# A minibinder against a Flavobacteriaceae four-helix bundle

## The starting design

The target is a four-helix bundle protein from Flavobacteriaceae, possibly a single domain of it: MRDFKKYDVWNLSHKFVLKIYDVTERVPAKEKYQLIPQMQRATYSIPSNFSEGCGRDSDKDFNRFIQICLGSAHELEYFILLAKDLNYISE

The starting design is a 64-residue minibinder: DPDEFSESSLIRELLEILAGIIRFINDEEGLRETRERVRASNIEFKEEIEEVIQKRLDELERNQ

The predicted pose of the binder on its target:
Amino acid sequence: MRDFKKYDVWNLSHKFVLKIYDVTERVPAKEKYQLIPQMQRATYSIPSNFSEGCGRDSDKDFNRFIQICLGSAHELEYFILLAKDLNYISE
Amino acid sequence: DPDEFSESSLIRELLEILAGIIRFINDEEGLRETRERVRASNIEFKEEIEEVIQKRLDELERNQ
């Protein structure tokens, strides 16, 4: 089994989760139950599903969780664009 | 106000994370499926991700 904590990509994604939590502090309180939790969830899904994949024995199962990571990244890209278009963050 | 919280900065970091994740795909069929999903997507850095995927495919083929 893979030890996810040894991978640079996991550590980079974990730090990115912490950064997104800081970013969402700049988002207005009206988004408290809307955009904020959606951004945070999409972001932490990346290291969470990577670590879940690392616990799997087969490459096929590992790839399935990697596909979930990619889907979460696409979702997060949209949320970042939306936050910019709503003037919550700069371009 | 830090540049690291801008759309462009966040997207660049996300791209770096994606590139790192793609390097863990050891299944050529799965990697080609990922490439097709990226090609069908509207992600802003599509070409950069496709290049990372192609480089990974080349690495796997070289090790055969």
């Amino acid at each position: 089994m893979r030890d996810f904590k040894k991978y640079d990509v996991w550590n980079l994604s974990h730090k990115f989760v912490l950064k997104i939590y800081d970013v969402t502090e700049r988002v207005p309180a009206k988004e408290k139950y809307q955009l904020i939790p959606q951004m945070q969830r999409a972001t932490y899904s990346i290291p969470s599903n990577f670590s879940e994949g690392c616990g799997r024995d087969s490459d096929k199962d590992f790839n399935r969780f990697i596909q979930i990571c990619l889907g979460s990244a696409h979702e997060l890209e949209y949320f970042i664009l939306l936050a910019k278009d709503l003037n919550y963050i700069s371009e | 106000d830090p540049d690291e919280f801008s759309e462009s900065s966040l997207i660049r970091e996300l791209l770096e994370i994606l590139a790192g994740i793609i390097r863990f795909i050891n299944d050529e069929e799965g990697l080609r499926e990922t490439r097709e999903r990226v090609r069908a997507s509207n992600i802003e850095f599509k070409e950069e991700i496709e290049e990372v995927i192609q480089k990974r495919l080349d690495e796997l083929e070289r090790n055969q």

All structures and effects here come from a prediction model and may not reflect real binding.

The binder lays its first helix along the target's helices. Binder Leu10, Leu14 and Ile17 gather around target Phe16, while Phe24 meets an aromatic patch further along. The N-terminal loop reaches target Lys19 and Arg26, and the second helix hydrogen bonds to target Gln67. Each mutant is built on the working design, the best so far, and compared with it.

## The N-terminal loop and first helix

The first mutant combines Glu4Thr, Glu7Gly and Ser8Asn. Glu4 and Glu7 form salt bridges with target Lys19 and Lys84 respectively, and Ser8 hydrogen bonds to target Glu91. Predicted binding is on par with the working design, which stays. Both salt bridges go, but backbone bonds to target Ser90 and Glu91 persist, and Asn8 bonds to target Lys84. The bridges may be dispensable, or their loss offset.

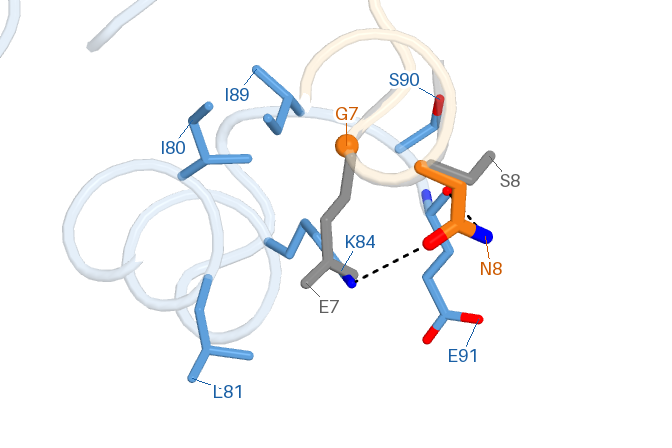
Glu7Gly and Ser8Asn near target Lys84, Ser90 and Glu91, with old side chains gray, new ones orange and target residues blue. These views use one predicted model apiece and draw its polar contacts as dashes; the discussion ignores those that don't recur across predictions.

Glu16Asp shortens a side chain resting on target Leu12. It appears to have no real effect on predicted binding and is not kept. Asp16 makes no lasting contact, so touching Leu12 from here probably matters little.

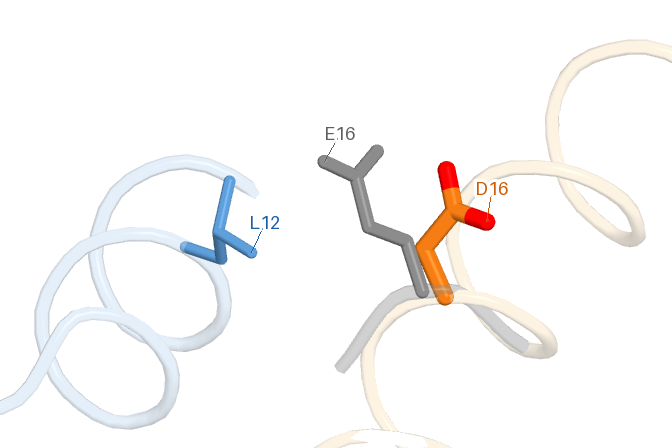
Glu16Asp beside target Leu12.

Leu10Phe alters a residue nestled among target Phe16, Lys19, Ile20, Val23 and Ile80. Bearing it, the binder is predicted to bind about as strongly, so Leu10 stays. The ring trades target Lys19 for Ile89, suggesting that this greasy pocket accepts either large hydrophobe.

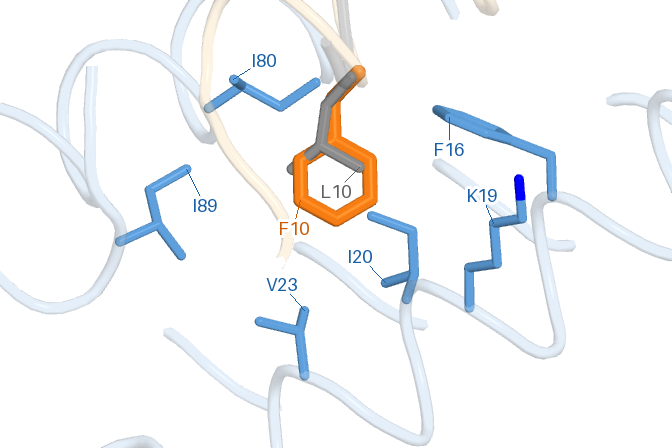
Leu10Phe among target Phe16, Ile20, Val23, Ile80 and Ile89.

## The first helix and the flanking loops

Leu14Asn, Ile25Leu and Glu44Ala come together. Leu14 touches target Phe16, Ala73, Leu76 and Glu77, Ile25 touches target Ile66, and Glu44 bonds through its backbone to target Glu77. Given these, the binder is expected to bind better, and this becomes the working design. Asn14 gives up Leu76 and Glu77 but hydrogen bonds to the Ala73 backbone, and Leu25 keeps Ile66. Ala44 retains its backbone bond without placing a negative charge beside Glu77. That relief may help, but no replacement is isolated.

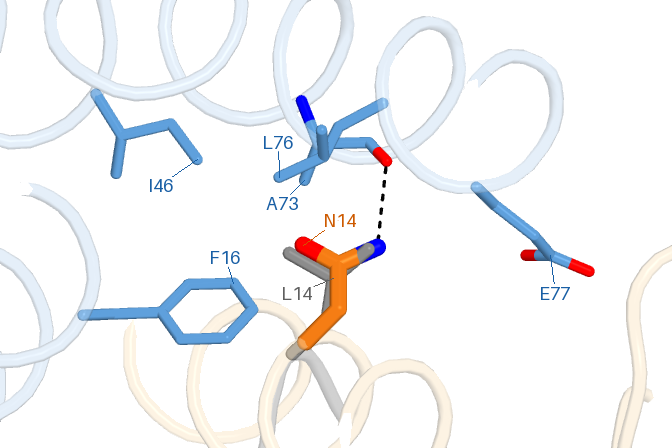
Leu14Asn near target Phe16, Ala73, Leu76 and Glu77.

The next mutant carries Glu7Arg, Leu10Ala and Glu13Gln. Glu7 lies near the like charge of target Glu91, Leu10 fills its pocket, and Glu13 pairs with target Lys19. Modelled binding is weaker, and the mutant is dropped. Arg7 gains a salt bridge to Glu91, but Gln13 loses the one to Lys19, and Ala10 reaches only target Phe16 and Ile80. An underfilled pocket is a plausible cause.

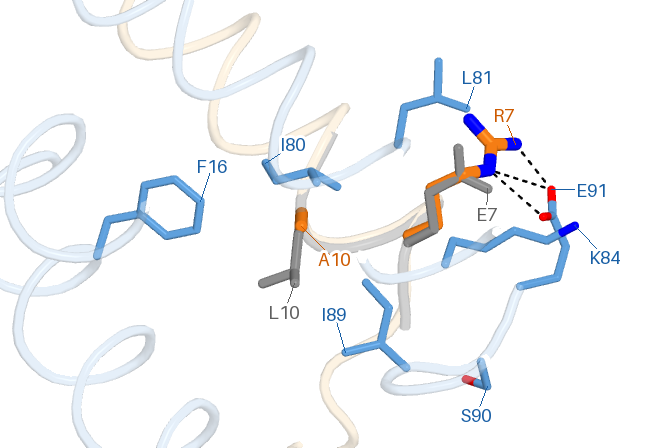
Glu7Arg and Leu10Ala near target Phe16, Ile80 and Glu91.

Glu16Trp replaces a residue that now only grazes target Leu12. It appears to impair predicted binding and is set aside. The large ring finds no lasting partner, and the contacts do not explain the decline.

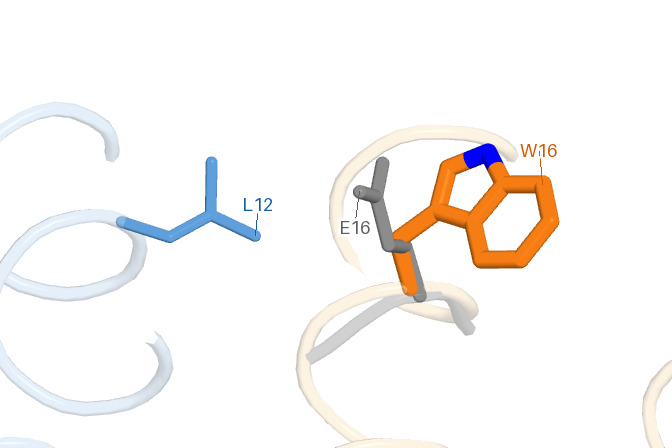
Glu16Trp beside target Leu12.

Leu10Thr, Gly20Val and Phe24Trp alter the pocket leucine, a glycine skimming target Val9, and the ring against target Tyr7, Val9, Phe50 and Phe62. With these, the binder is predicted to bind far less strongly, and they are discarded. The model cannot place the binder reliably, so there are no contacts to read. Lost hydrophobic bulk at 10 and crowding at 20 or 24 are all possible causes.

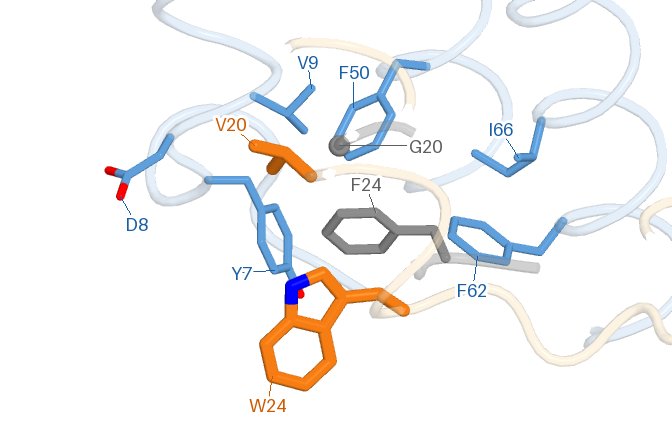
Phe24Trp and Gly20Val, overlaid on the earlier design's pose, near target Tyr7, Val9, Phe50 and Phe62.

Glu16Ile returns to the residue at the fringe of target Leu12. The model expects worse binding, so Glu16 stays. Ile16 hardly reaches Leu12 either, and binder Phe24 loses target Val9. With aspartate tolerated and tryptophan not, this edge position may prefer a polar or acidic side chain.

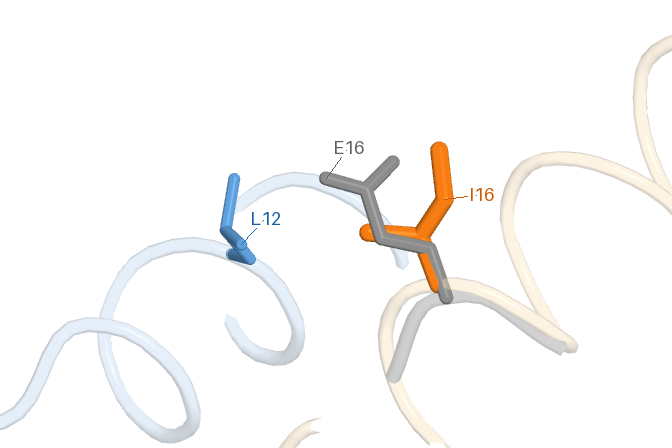
Glu16Ile beside target Leu12.

Glu4Tyr, Glu7Leu and Leu10Val change the salt bridge to target Lys19, a contact with target Ile80 and Lys84, and the pocket residue. This mutant's predicted binding is weaker, and it is not kept. Tyr4 lies against Lys19 and Leu7 adds target Leu81, but binder Ser8 loses its bonds to target Glu91. Val10, like alanine, reaches only target Phe16 and Ile80, again suggesting too little bulk.

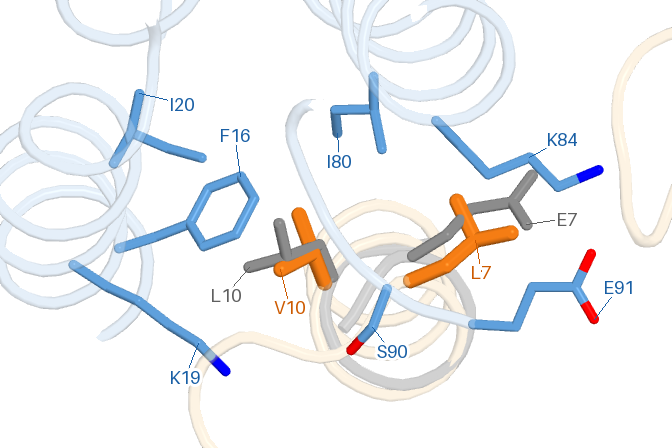
Glu7Leu and Leu10Val near target Phe16, Ile80, Lys84 and Glu91.

## Around the aromatic contacts

Phe5Tyr adds a hydroxyl to the ring lying across target Lys19, Asp22, Val23 and Arg26. It appears to leave predicted binding about the same, and Phe5 stays. Tyr5 keeps those partners and hydrogen bonds to Asp22, perhaps gaining little because water competes for surface hydrogen bonds.

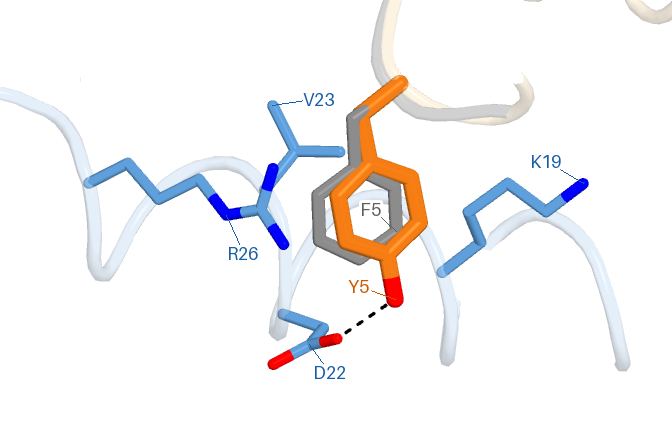
Phe5Tyr against target Lys19, Asp22, Val23 and Arg26.

Asn14Leu, Phe24Asn and Asn26Ser follow. Asn14 bonds to target Ala73, Phe24 sits in the aromatic patch, and Asn26 bonds through its backbone to target Asn63. Bearing these, the binder has roughly unchanged predicted strength, so the working design stands. Leu14 regains target Leu76 and Glu77, Ser26 keeps the backbone bond, and Asn24 still meets target Tyr7, Phe50 and Phe62. Neither Asn14 nor the ring at 24 looks essential, though effects could cancel.

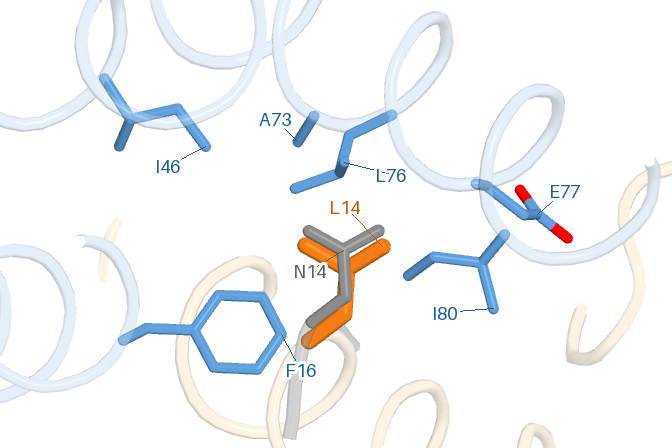
Asn14Leu near target Phe16, Ala73, Leu76 and Glu77.

Phe24Val alone changes the ring against target Tyr7, Val9, Phe50 and Phe62. Given valine, the binder will likely bind better by the model's estimate, and this becomes the working design. Val24 gives up Val9, keeps the aromatic partners and adds target Ile66. A compact hydrophobe may seat more easily here, consistent with the asparagine and tryptophan mutants.

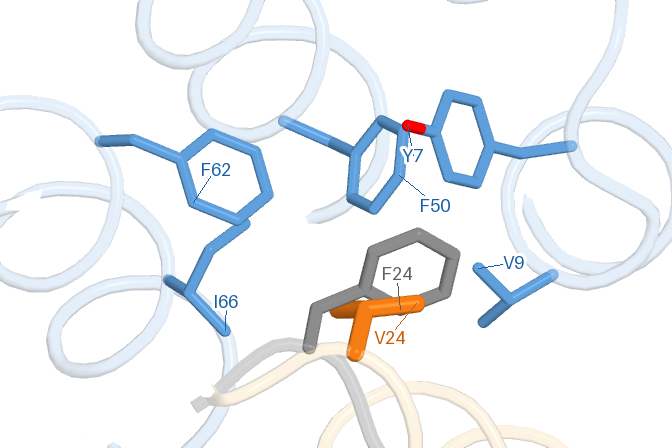
Phe24Val among target Tyr7, Phe50, Phe62 and Ile66.

Phe5Gly removes the side chain spanning target Lys19, Asp22, Val23 and Arg26. Its computed binding is weaker, and Phe5 is retained. Gly5 holds no lasting contact, binder Glu4 loses its salt bridge, and binder Glu7 loses target Ile80 and Ser90. A ring, whether phenylalanine or tyrosine, probably anchors the whole N-terminal stretch.

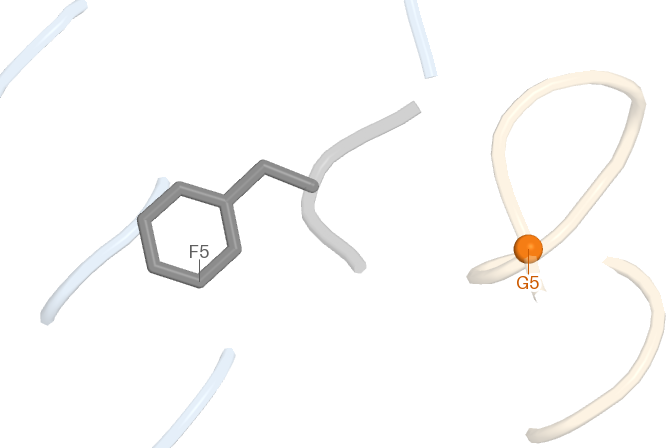
Phe5Gly, with the old binder overlaid on the new pose and no target residue near enough to draw.

## Along the helical face

Glu16Phe, Gly20Gln and Arg37Gln change residues that respectively touch target Leu12, skim target Val9 and hydrogen bond to target Gln67. Together they appear to impair predicted binding and are dropped. Phe16 touches Leu12 and Gln20 presses on Val9, but Gln37 loses its partner. That lost bond, another hydrophobe at 16 or added bulk at 20 could each contribute.

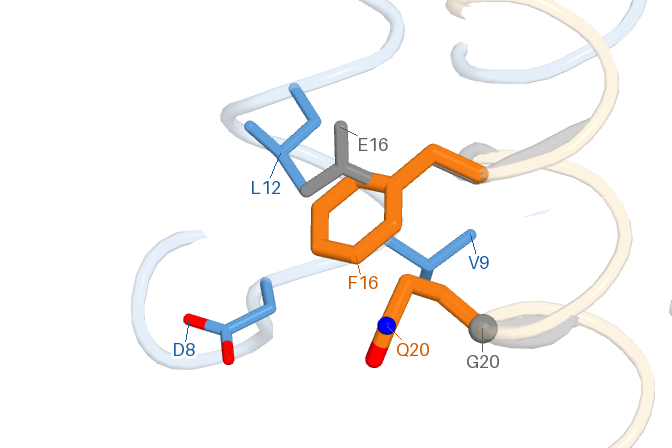
Gly20Gln and Glu16Phe near target Val9 and Leu12.

Ile21Leu reshapes a side chain touching target Cys69 and Leu70. Bearing it, the binder is predicted to bind more strongly, and this becomes the working design. Leu21 keeps both partners and also reaches target Val9 and Phe50. Branching further from the backbone probably lets the same volume fit this hydrophobic hollow better.

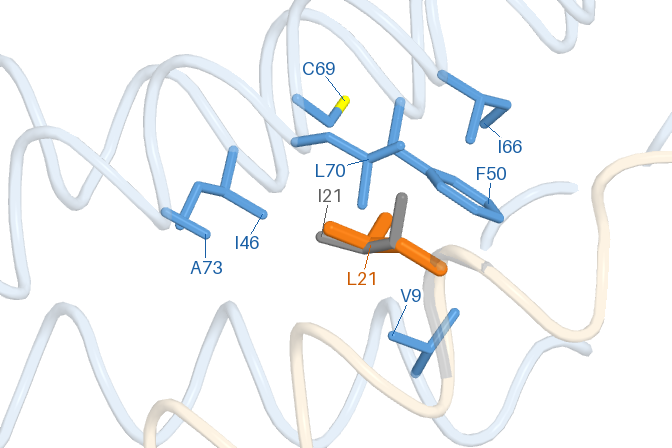
Ile21Leu among target Val9, Phe50, Cys69 and Leu70.

Glu7Asp, Leu10Tyr and Leu25Met alter contacts with target Lys84 and Ser90, the Phe16 pocket, and target Asn63 and Ile66, respectively. The model expects much worse binding, and the mutant is discarded. Asp7 loses its contacts, Met25 keeps only Ile66, and Tyr10 extends to target Ile89 and Glu91. Binder Phe5 also loses most of its footing. Since phenylalanine is tolerated at 10, the hydroxyl may disturb this end, though it is not tested alone.

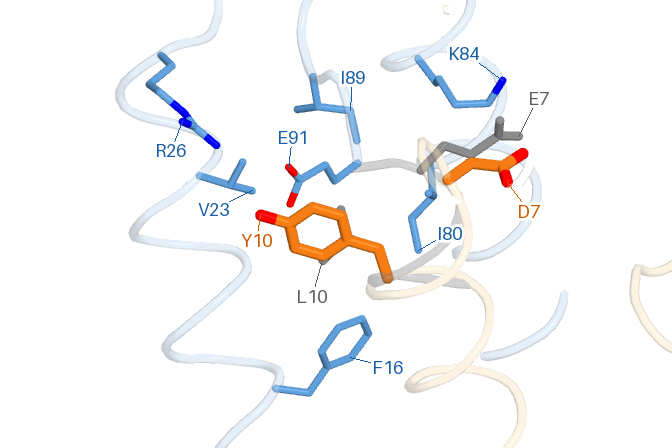
Leu10Tyr and Glu7Asp near target Phe16, Val23, Ile89 and Glu91.

Leu18Ile changes a residue lying on target Leu70 and Ala73. This mutant's predicted binding matches the working design closely, and Leu18 stays. Ile18 keeps only Ala73, so the Leu70 contact from here seems to add little.

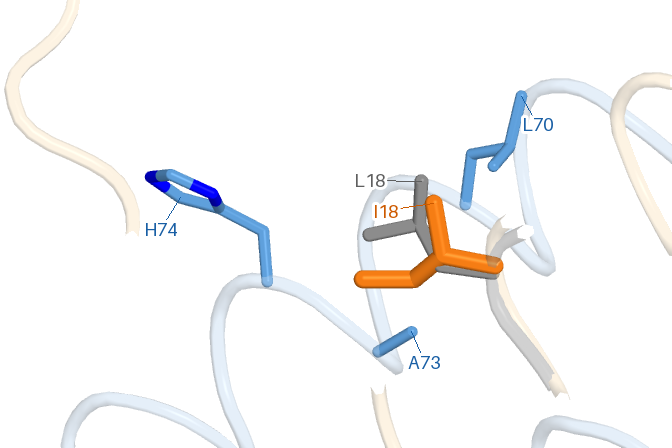
Leu18Ile near target Leu70, Ala73 and His74.

Glu7Ala trims a side chain touching target Ile80, Lys84 and Glu91. It appears to make little difference to predicted binding and is not adopted. Ala7 sheds the charge beside Glu91, swaps Ile80 for target Ile89 and keeps its backbone bond to target Ser90. As with glycine, a long side chain seems unnecessary.

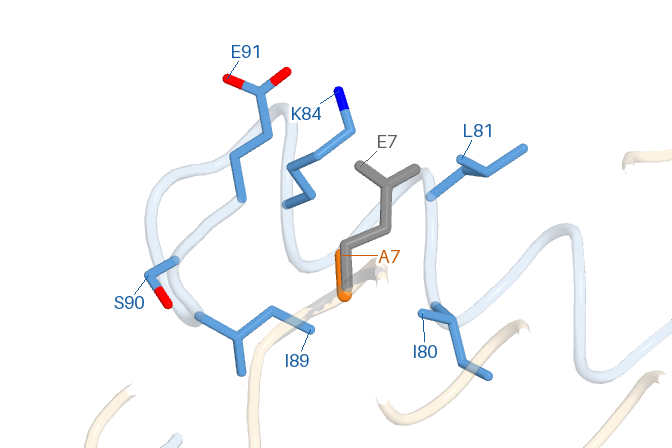
Glu7Ala near target Lys84, Ile89, Ser90 and Glu91.

Glu13Ile replaces a residue that lies on target Phe16 and forms a salt bridge with target Lys19. With it, the binder is expected to bind about as strongly, so Glu13 stays. Ile13 touches both and adds target Leu12, and this extra packing may compensate for the lost bridge.

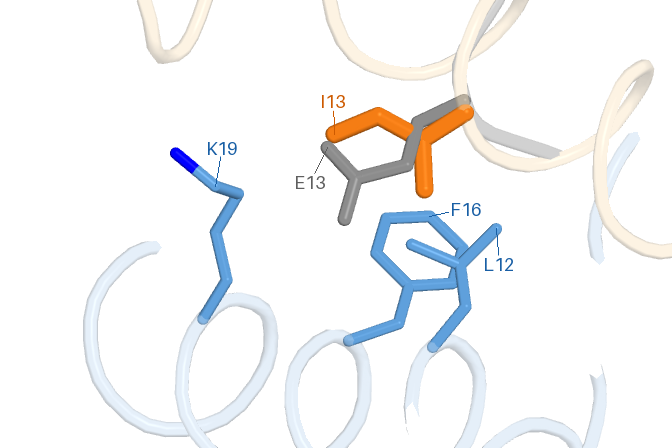
Glu13Ile near target Leu12, Phe16 and Lys19.

## What this target wants

The best design carries Leu14Asn, Ile21Leu, Phe24Val, Ile25Leu and Glu44Ala. Its interface is confidently modelled, and its predicted binding is far better than that of the starting design.

Its sequence is: DPDEFSESSLIRENLEILAGLIRVLNDEEGLRETRERVRASNIAFKEEIEEVIQKRLDELERNQ

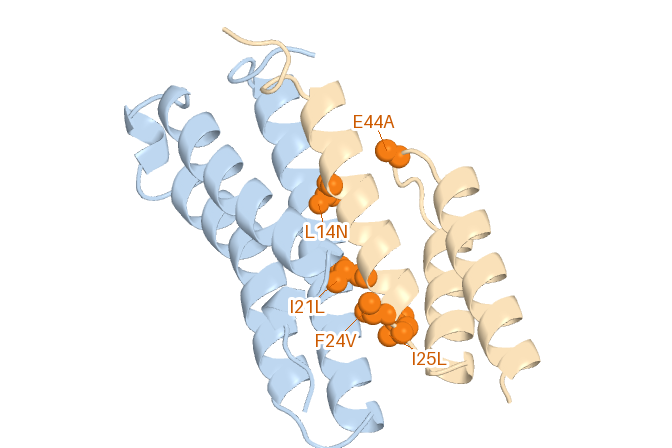
The final complex, with the target pale blue, the binder pale orange and side chains that differ from the start as orange spheres.

The predictions favor well-fitted hydrophobic side chains along one binder helix. The clearest gains come from leucine at 21, reaching target Val9, Phe50, Cys69 and Leu70, and compact valine at 24, against target Tyr7, Phe62 and Ile66. At the other end, they favor an aromatic ring at 5, across target Lys19 to Arg26, and leucine or phenylalanine at 10, between target Phe16 and Ile80. Binder Ile17 also meets Phe16 but is never varied. Asn14, Leu25 and an uncharged residue at 44 are supported only as a group.

Binder positions 7, 13 and 18 tolerate some change, and an added hydrogen bond or salt bridge does not by itself ensure better predicted binding. The predictions argue against glycine at 5 and hydrophobes at 16. More tentatively, because these come only in combinations, they disfavor small residues or tyrosine at 10, replacing Gly20, tryptophan at 24, and giving up the bond from binder Arg37 to target Gln67.